# Minibinder variants against a Flavobacteriales TIR domain-containing protein

Target sequence: MTPFNSTPLIYIAYANASEAQSLMERIQDFSEPRLIDASDLSNSNFMQSIAQHQTCLLVVDEACAALKSLKSFGKEAAERHEFFRCLVIGDSNIEQWPQGTIQMNTHTLSTTIIDRLRNESNVLRMMSSRVRHVRRLQNR

Starting binder: STKLERLVKRMEEVDAPSEETLESDKEEAMAAKMMVNNAIEDGNKKYAKSAMKYYKKILKLVEDAKEFVAEEAATGGAGREERRERYRRR

A model of the two together, with the target as the first chain:
Amino acid sequence: MTPFNSTPLIYIAYANASEAQSLMERIQDFSEPRLIDASDLSNSNFMQSIAQHQTCLLVVDEACAALKSLKSFGKEAAERHEFFRCLVIGDSNIEQWPQGTIQMNTHTLSTTIIDRLRNESNVLRMMSSRVRHVRRLQNR
Amino acid sequence: STKLERLVKRMEEVDAPSEETLESDKEEAMAAKMMVNNAIEDGNKKYAKSAMKYYKKILKLVEDAKEFVAEEAATGGAGREERRERYRRR
């Protein structure tokens, strides 16, 4: 039995590498951040990592939010993982993203985005702990 | 059904809550409250309604679990099968 990782996995899909790296460094204290390459989304490693974590988030900048491959990835991940959410920057059609996707405008400060990622990580962790509790009861 | 509805159904599968169950339900209620507040701040009225429904259902589960645990403690486990049946029907 492969143990689940309780640290939130946060995929960062930003077109600007400098901004992506900055975000990565600033969320390390509460998550396992990873850069995601839209050109390499067919690689099963990204979906495998989601399956190994109790909670997962995907944060997408405005440029990457236009990519059909990322929208498809987000929808597939949300179908496969109960505790997966997307945060999308910009004006993209929210109906093209999983239900409950968080949308922020392009003027949102990075500190606000980070605070929201921290809050959502906590929410998902608390919700996932209940599922683990039920599974333990069923195994007794 | 929505993701939140599926989570509620999974929580309702427990038919003999323990102190551990009660604490887990209370933690879930806190998470649900945060979801409602976040959805309201986002201006997402549809999601806020869904989160509020979820929150109300979790609060009822907390109250029902409190009742079960209190009765279990008071009776030392006597009448557990009747108590489980009553809880299941809620």

The target is a TIR domain-containing protein from Flavobacteriales, possibly a single domain of it. The site comprises the helical stretch from target R116 to Q138 and the neighbouring segments around E82, F83 and G100, a mix of charged and nonpolar surface. The 90-residue binder meets it mainly through helices 1 and 2.

All structures and binding effects described here are predictions, with no measurement behind them. Each variant is built from and compared with the current lead, initially the starting binder.

## T2Y and E20N

Binder T2, in the N-terminal loop, has no consistent partner, while E20 in helix 2 rests against target H133 and forms a salt bridge with R140. With tyrosine and asparagine in their places, predicted affinity is lower. The variant has no reliable bound structure, so the loss of the charge facing target R140 is only a possible cause.

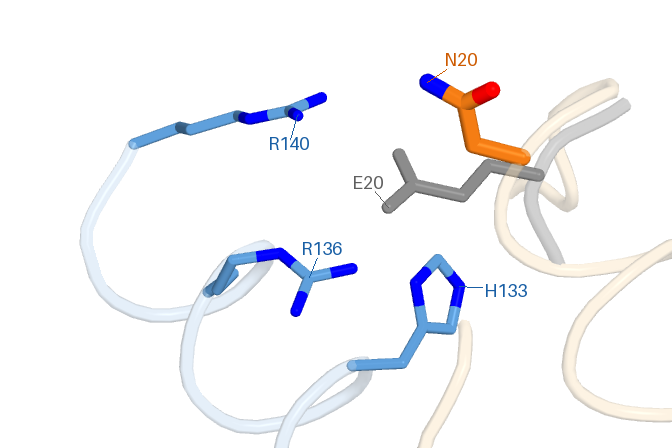
Binder E20N, laid onto the lead's pose near target H133, R136 and R140, with the old side chain gray, the new one orange and target residues blue. The close-ups each come from a single predicted structure, whose polar contacts are dashed; the text goes by what most predictions agree on, which may be fewer bonds.

## K3H and M11D

In binder helix 1, K3 touches target E82 and hydrogen-bonds to the F84 backbone, and M11 lies against target R130. The histidine and aspartate variant is a poorer predicted binder. Its placement is uncertain. Aspartate may cost both nonpolar contact and helix stability, but its effect cannot be separated from that of K3H.

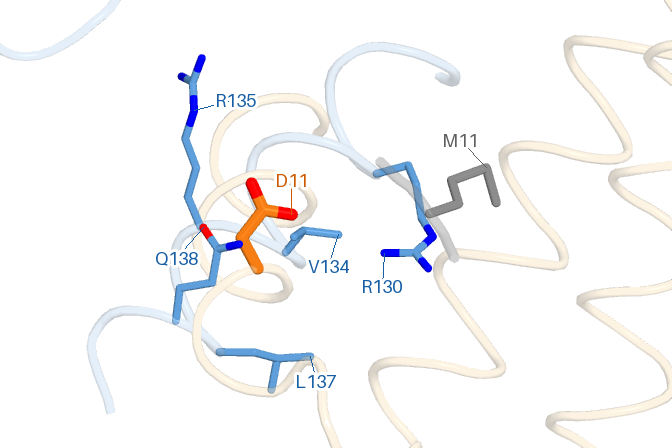
Binder M11D, laid onto the lead's pose near target R130, V134 and R135.

## E20Y and N38R

Binder E20, the partner of target H133 and R140, becomes tyrosine. Farther along helix 2, arginine replaces N38, which touches target R116 and hydrogen-bonds to N119 and E120. The pair is predicted to be harmful. No dependable contacts emerge, though a long cation could be a poor fit beside target R116.

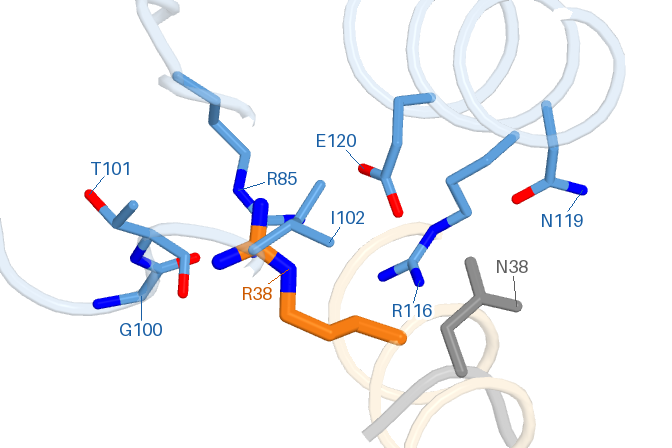
Binder N38R, superposed on the lead's pose near target R116, N119 and E120.

## E27M and N38V

Methionine replaces binder E27, which only grazes target M126 and S129 from helix 2, and valine replaces N38 beside target R116, N119 and E120. Predicted affinity drops. The binding mode is unresolved, but valine cannot make the side-chain hydrogen bonds of asparagine, which may contribute.

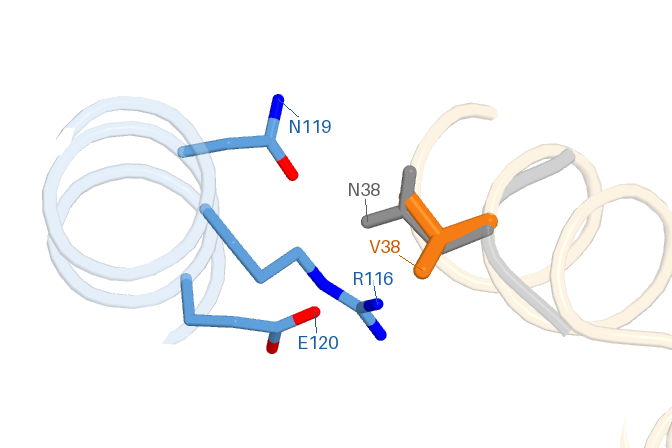
Binder N38V, superposed on the lead's pose beside target R116, N119 and E120.

## L7W and M34Q

Binder L7 in helix 1 contacts target F83, and binder M34 in helix 2 covers target V123. Changing them to tryptophan and glutamine gives a poorer predicted binder. Without a trustworthy complex, crowding by the large ring and a polar amide against target V123 both remain possible explanations.

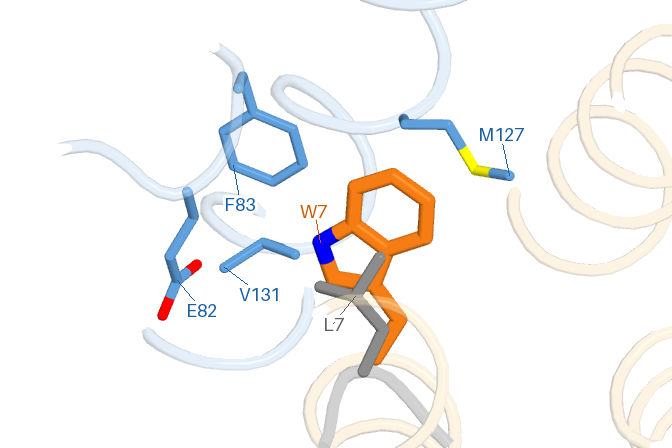
Binder L7W with target E82, F83, M127 and V131.

## K3M and R10F

Two cations in binder helix 1 become hydrophobic: K3, which meets target E82 and the F84 backbone, and R10, which forms a salt bridge with target E82. Predicted affinity is much higher, and this variant becomes the current lead.

Binder M3 now lies against target F83 and L124, and F10 against target V131, V134 and R135. Burying these largely nonpolar surfaces probably repays more than the former polar contacts, which must compete with water, although neither mutation is tested alone. Elsewhere, binder T2 reaches target Q99 and binder R6 hydrogen-bonds to the target backbone at A78 and H81. Binder V14 and M30 lose touch with target L137 and M126, respectively.

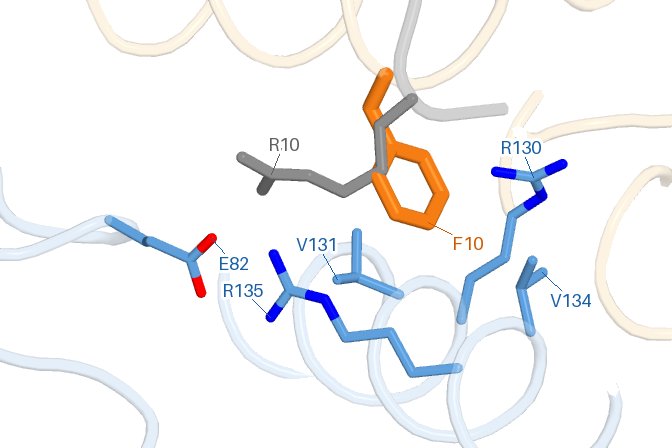
Binder R10F with target E82, V131, V134 and R135.

## F10L and D25F

Leucine replaces binder F10 on target V131, V134 and R135, while phenylalanine replaces D25, a helix 2 residue salt-bridged to target R130. The result is a far poorer predicted binder. It cannot be placed with confidence. Leucine may cover the patch less fully than a ring does, or this lead may depend on the salt bridge.

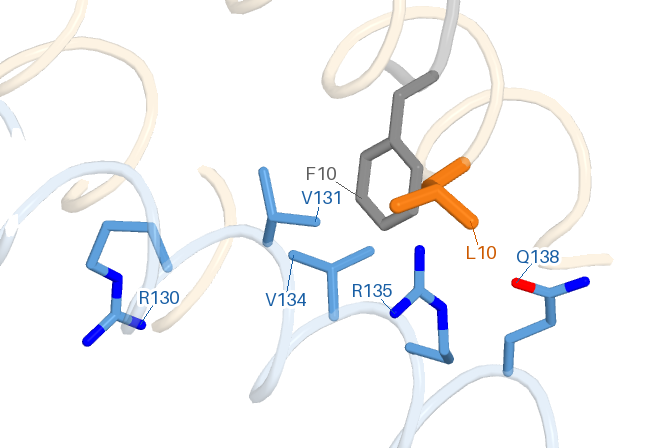
Binder F10L with target V131, V134 and R135.

## E28I and M34I

In binder helix 2, E28 sits against target M127 and R130, and M34 against target V123. Isoleucine at both positions is predicted to be helpful, and both mutations join the current lead.

Binder I28 keeps the contact with target R130, and I34 the one with V123. Replacing a glutamate that has no salt bridge may lower the cost of shedding water, though the credit belongs to the pair. Other contacts shift too: binder L7 moves from target F83 to M127, binder M3 and T21 gain target R85 and V134, respectively, and binder D15 loses a salt bridge to target R130.

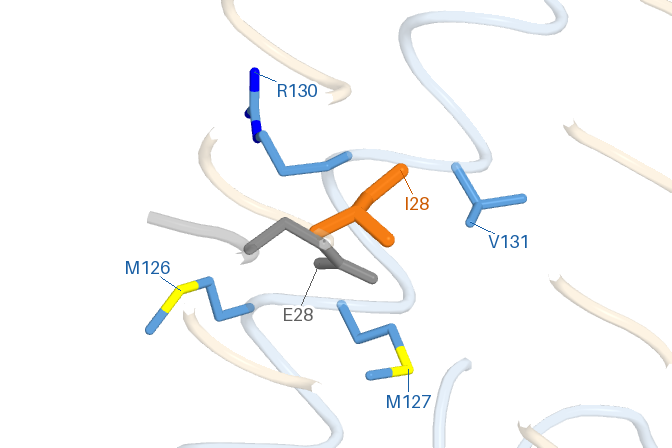
Binder E28I with target M126, M127, R130 and V131.

## M3L and D25F

In the current lead, binder M3 touches target F83, R85 and L124, while D25 only brushes target V134. With leucine and phenylalanine, predicted affinity is higher, so both are carried forward.

Binder L3 retains just target F83, which binder L7 also regains, and F25 settles onto target V134. A ring plausibly suits that valine better than a carboxylate does. Since D25F appears in a gain here, suspicion for the earlier large loss falls on F10L, although the backgrounds differ.

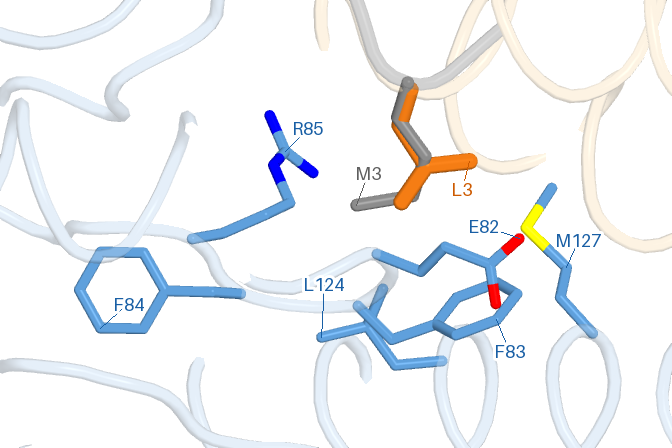
Binder M3L with target F83, R85, L124 and M127.

## E20T and T21F

Early in binder helix 2, E20 now rests on target L137 and T21 on target V134. Threonine and phenylalanine here are predicted to be harmful. Binder T20 touches target H133 and L137, and F21 spreads over target V134, L137 and Q138. However, binder V14, S24 and F25 lose interactions with target Q138, R130 and V134, respectively, suggesting that the new ring competes with its neighbours.

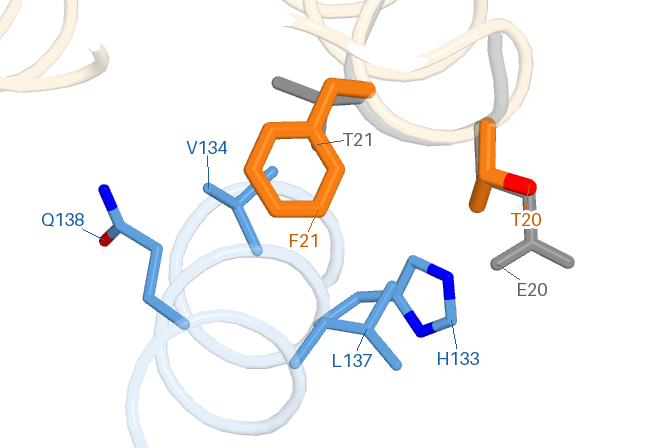
Binder T21F and E20T with target H133, V134, L137 and Q138.

## E27W and Y47E

Tryptophan replaces binder E27, now salt-bridged to target R130, and glutamate replaces Y47, which touches target G100 from helix 3. Predicted affinity is about the same, and the lead stays. Binder W27 lies across target M126 and R130, while E47 still meets target G100. The added packing may offset the lost charge pair.

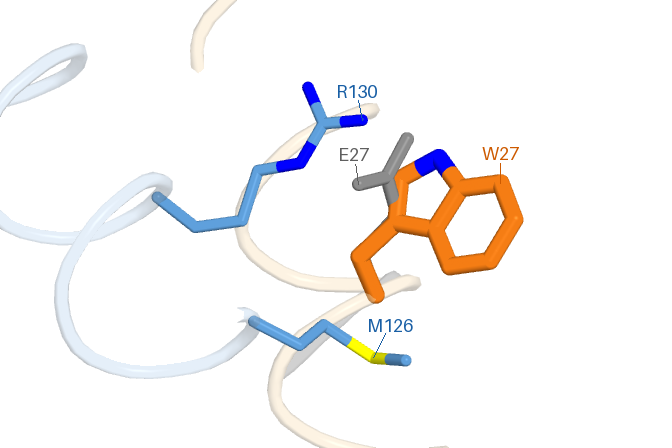
Binder E27W with target M126 and R130.

## L7T and E27M

Binder L7 contacts target F83 and M127, and E27 pairs with target R130. Threonine and methionine are predicted to be harmless, but are not adopted. Binder T7 only skims target M127 and V131, and M27 stays against target R130 without a salt bridge. Neither original interaction appears essential in this lead.

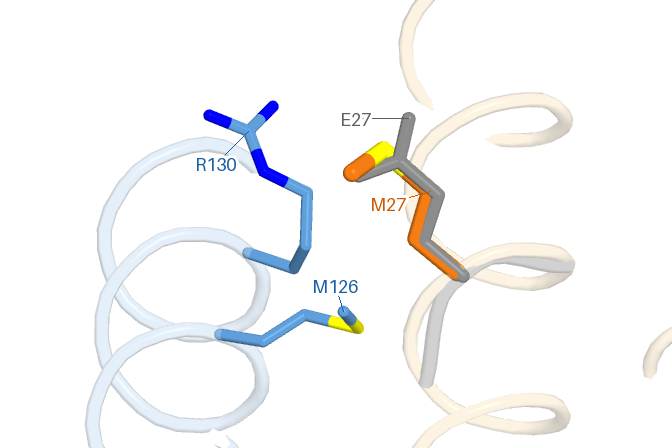
Binder E27M with target M126 and R130.

## L3Y and S24E

Binder L3, on target F83, becomes tyrosine, and S24 in helix 2, hydrogen-bonded to target R130, becomes glutamate. This variant is a poorer predicted binder. Binder Y3 touches target E82, F83 and M127, while E24 forms a salt bridge with target R130 and a hydrogen bond with H133. The larger side chains may displace existing interactions: binder R6 loses a hydrogen bond to the target E82 backbone, L7 leaves target F83, and E27 loses its salt bridge.

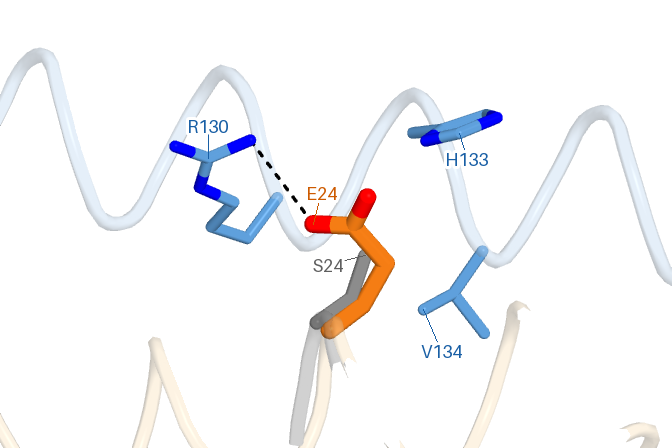
Binder S24E with target R130, H133 and V134.

## S24D and M35Q

Aspartate replaces binder S24 beside target R130, and glutamine replaces M35, which contacts target R85, V123 and M127 from helix 2. Predicted affinity hardly changes, so the lead is retained. Binder D24 gains a salt bridge to target R130 and a hydrogen bond to H133, while Q35 keeps target V123 and M127 but loses R85. The effects may cancel, or both may be small.

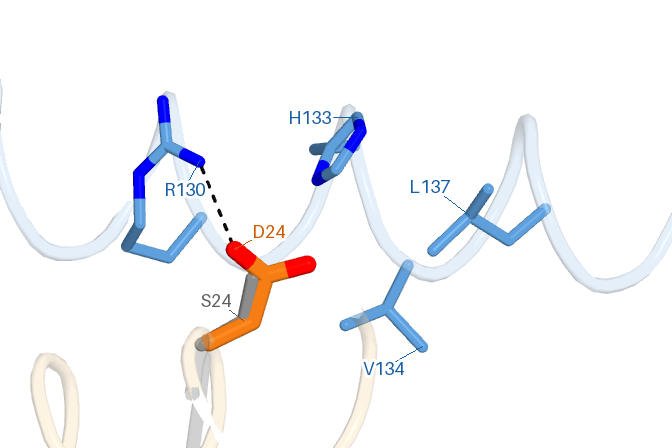
Binder S24D with target R130, H133, V134 and L137.

## E27Y and Y47I

Binder E27, paired with target R130, becomes tyrosine, and Y47, on target G100, becomes isoleucine. The combination is predicted to be neutral and is not kept. Binder Y27 covers target M126 and R130, much as tryptophan does, while I47 finds no lasting partner. The contact with target G100 probably contributes little.

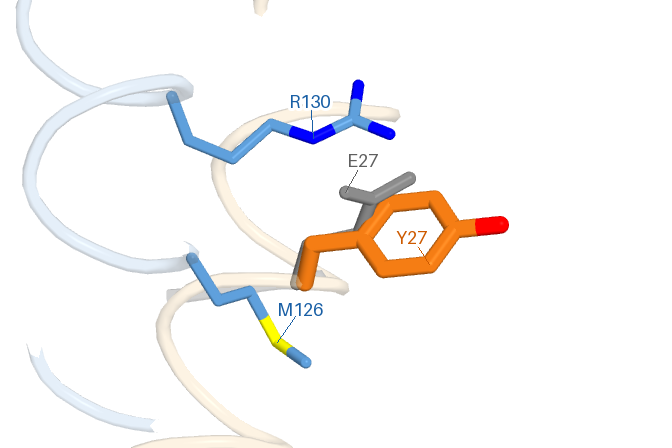
Binder E27Y with target M126 and R130.

## F25V and N38H

Binder F25 lies on target V134, and N38 engages target R116, N119 and E120. Valine and histidine leave predicted affinity essentially level, and the lead stands. Binder V25 scarcely reaches target V134, so the ring seems dispensable here, perhaps because binder E20 and D15 gain hydrogen bonds to target H133 and Q138. Binder H38 preserves much of the asparagine's role, touching target R116 and hydrogen-bonding to E120.

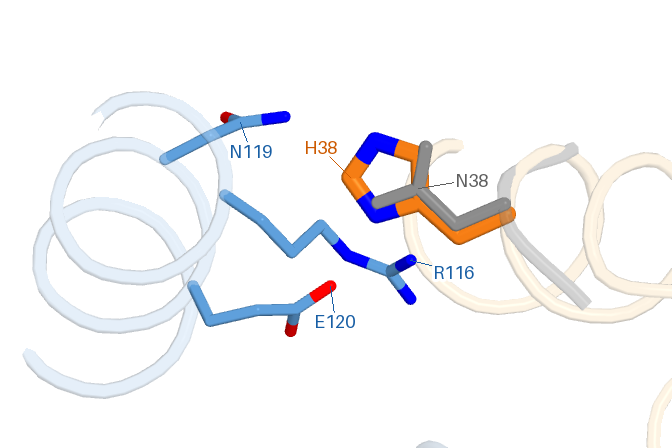
Binder N38H with target R116, N119 and E120.

## I28Q and A31R

Midway along binder helix 2, I28 touches target R130, and A31 sits against target M126 and M127. Predicted affinity is lower with glutamine and arginine. Binder Q28 hydrogen-bonds to the target M127 backbone and R31 still meets both methionines, but binder L7 loses target F83 and M127. Polar groups are probably costly on this nonpolar surface, and the arginine's bulk may add to the problem.

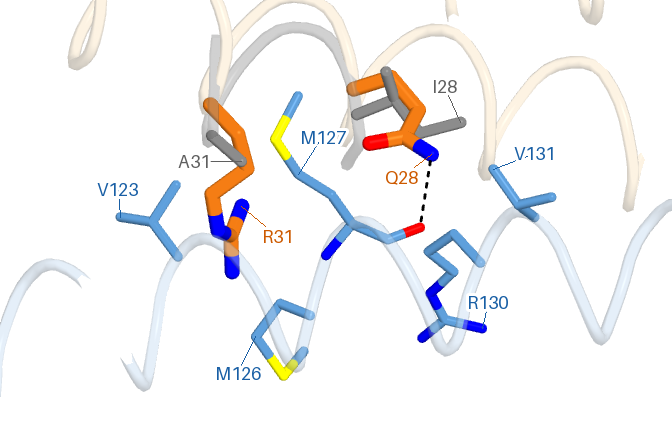
Binder A31R and I28Q with target V123, M126, M127 and R130.

## F10E and A32M

Glutamate replaces binder F10 on target V131, V134 and R135, and methionine replaces A32, a helix 2 residue at the fringe of target M127. The pair is predicted to be very harmful. Binder E10 forms a salt bridge with target R135, but leaves both valines and sits near the like charge of target E82. Binder M32 gains contact with target M127, so the missing ring is the likelier cause, consistent with the F10L variant.

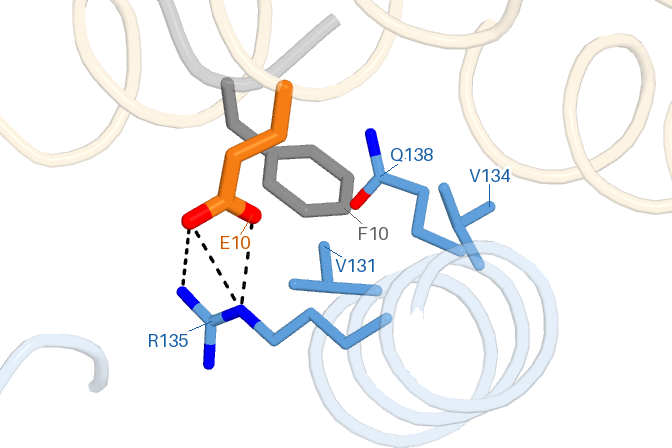
Binder F10E with target V131, V134, R135 and Q138.

## L3M and L7T

Binder L3 and L7 both touch target F83, and L7 also meets target M127. With methionine and threonine, predicted affinity is about equal to that of the lead, which is kept. Binder M3 spans target F83, R85, L124 and M127, while T7 makes only glancing contacts. Methionine and leucine thus both appear acceptable at position 3.

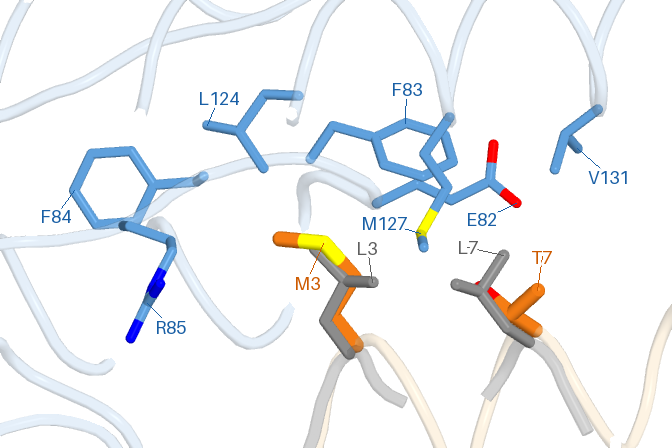
Binder L3M and L7T with target F83, R85, L124 and M127.

## The final lead: K3L, R10F, D25F, E28I and M34I

The best design overall is the lead reached with M3L and D25F: STLLERLVKFMEEVDAPSEETLESFKEIAMAAKIMVNNAIEDGNKKYAKSAMKYYKKILKLVEDAKEFVAEEAATGGAGREERRERYRRR

It is a far better predicted binder than the starting design, and its interface is modelled with confidence.

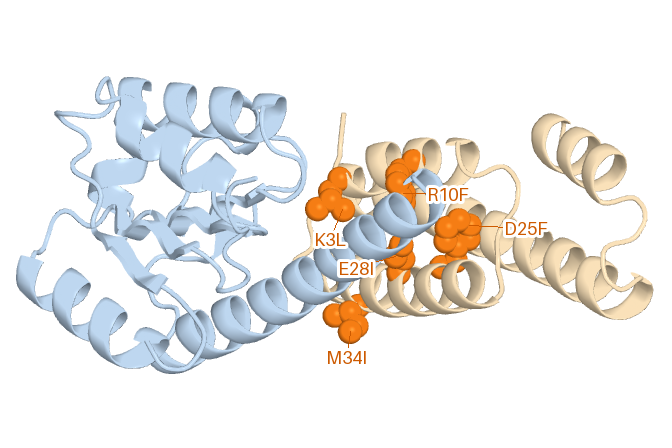
The final complex, with the target pale blue, the binder pale orange and side chains that differ from the start as orange spheres.

## What this target wants from a binder

The predictions favor hydrophobic coverage of the target helix from V123 to V134 and of nearby F83. Because mutations come in pairs, individual roles are inferred. The strongest case is for phenylalanine at binder position 10, against target V131, V134 and R135: it arrives with the large predicted gain, and both variants that remove it fare far worse. Leucine or methionine suits binder position 3, facing target F83.

Along binder helix 2, the predictions favor isoleucine at 28 and 34 and a small alanine at 31. Phenylalanine fits at 25, though valine is tolerated. Position 38 appears to need a modestly sized hydrogen-bonding group, asparagine or histidine, facing target E120. Binder positions 27 and 47 are permissive in the final lead, and position 7 accepts threonine.

The predictions argue against variants that shrink or charge binder position 10, put polar residues at 28 and 31, or bring large rings to 3, 7 or 21. Nor do they reward salt bridges for their own sake: the variants adding one from binder position 10 or 24 show no gain in predicted affinity.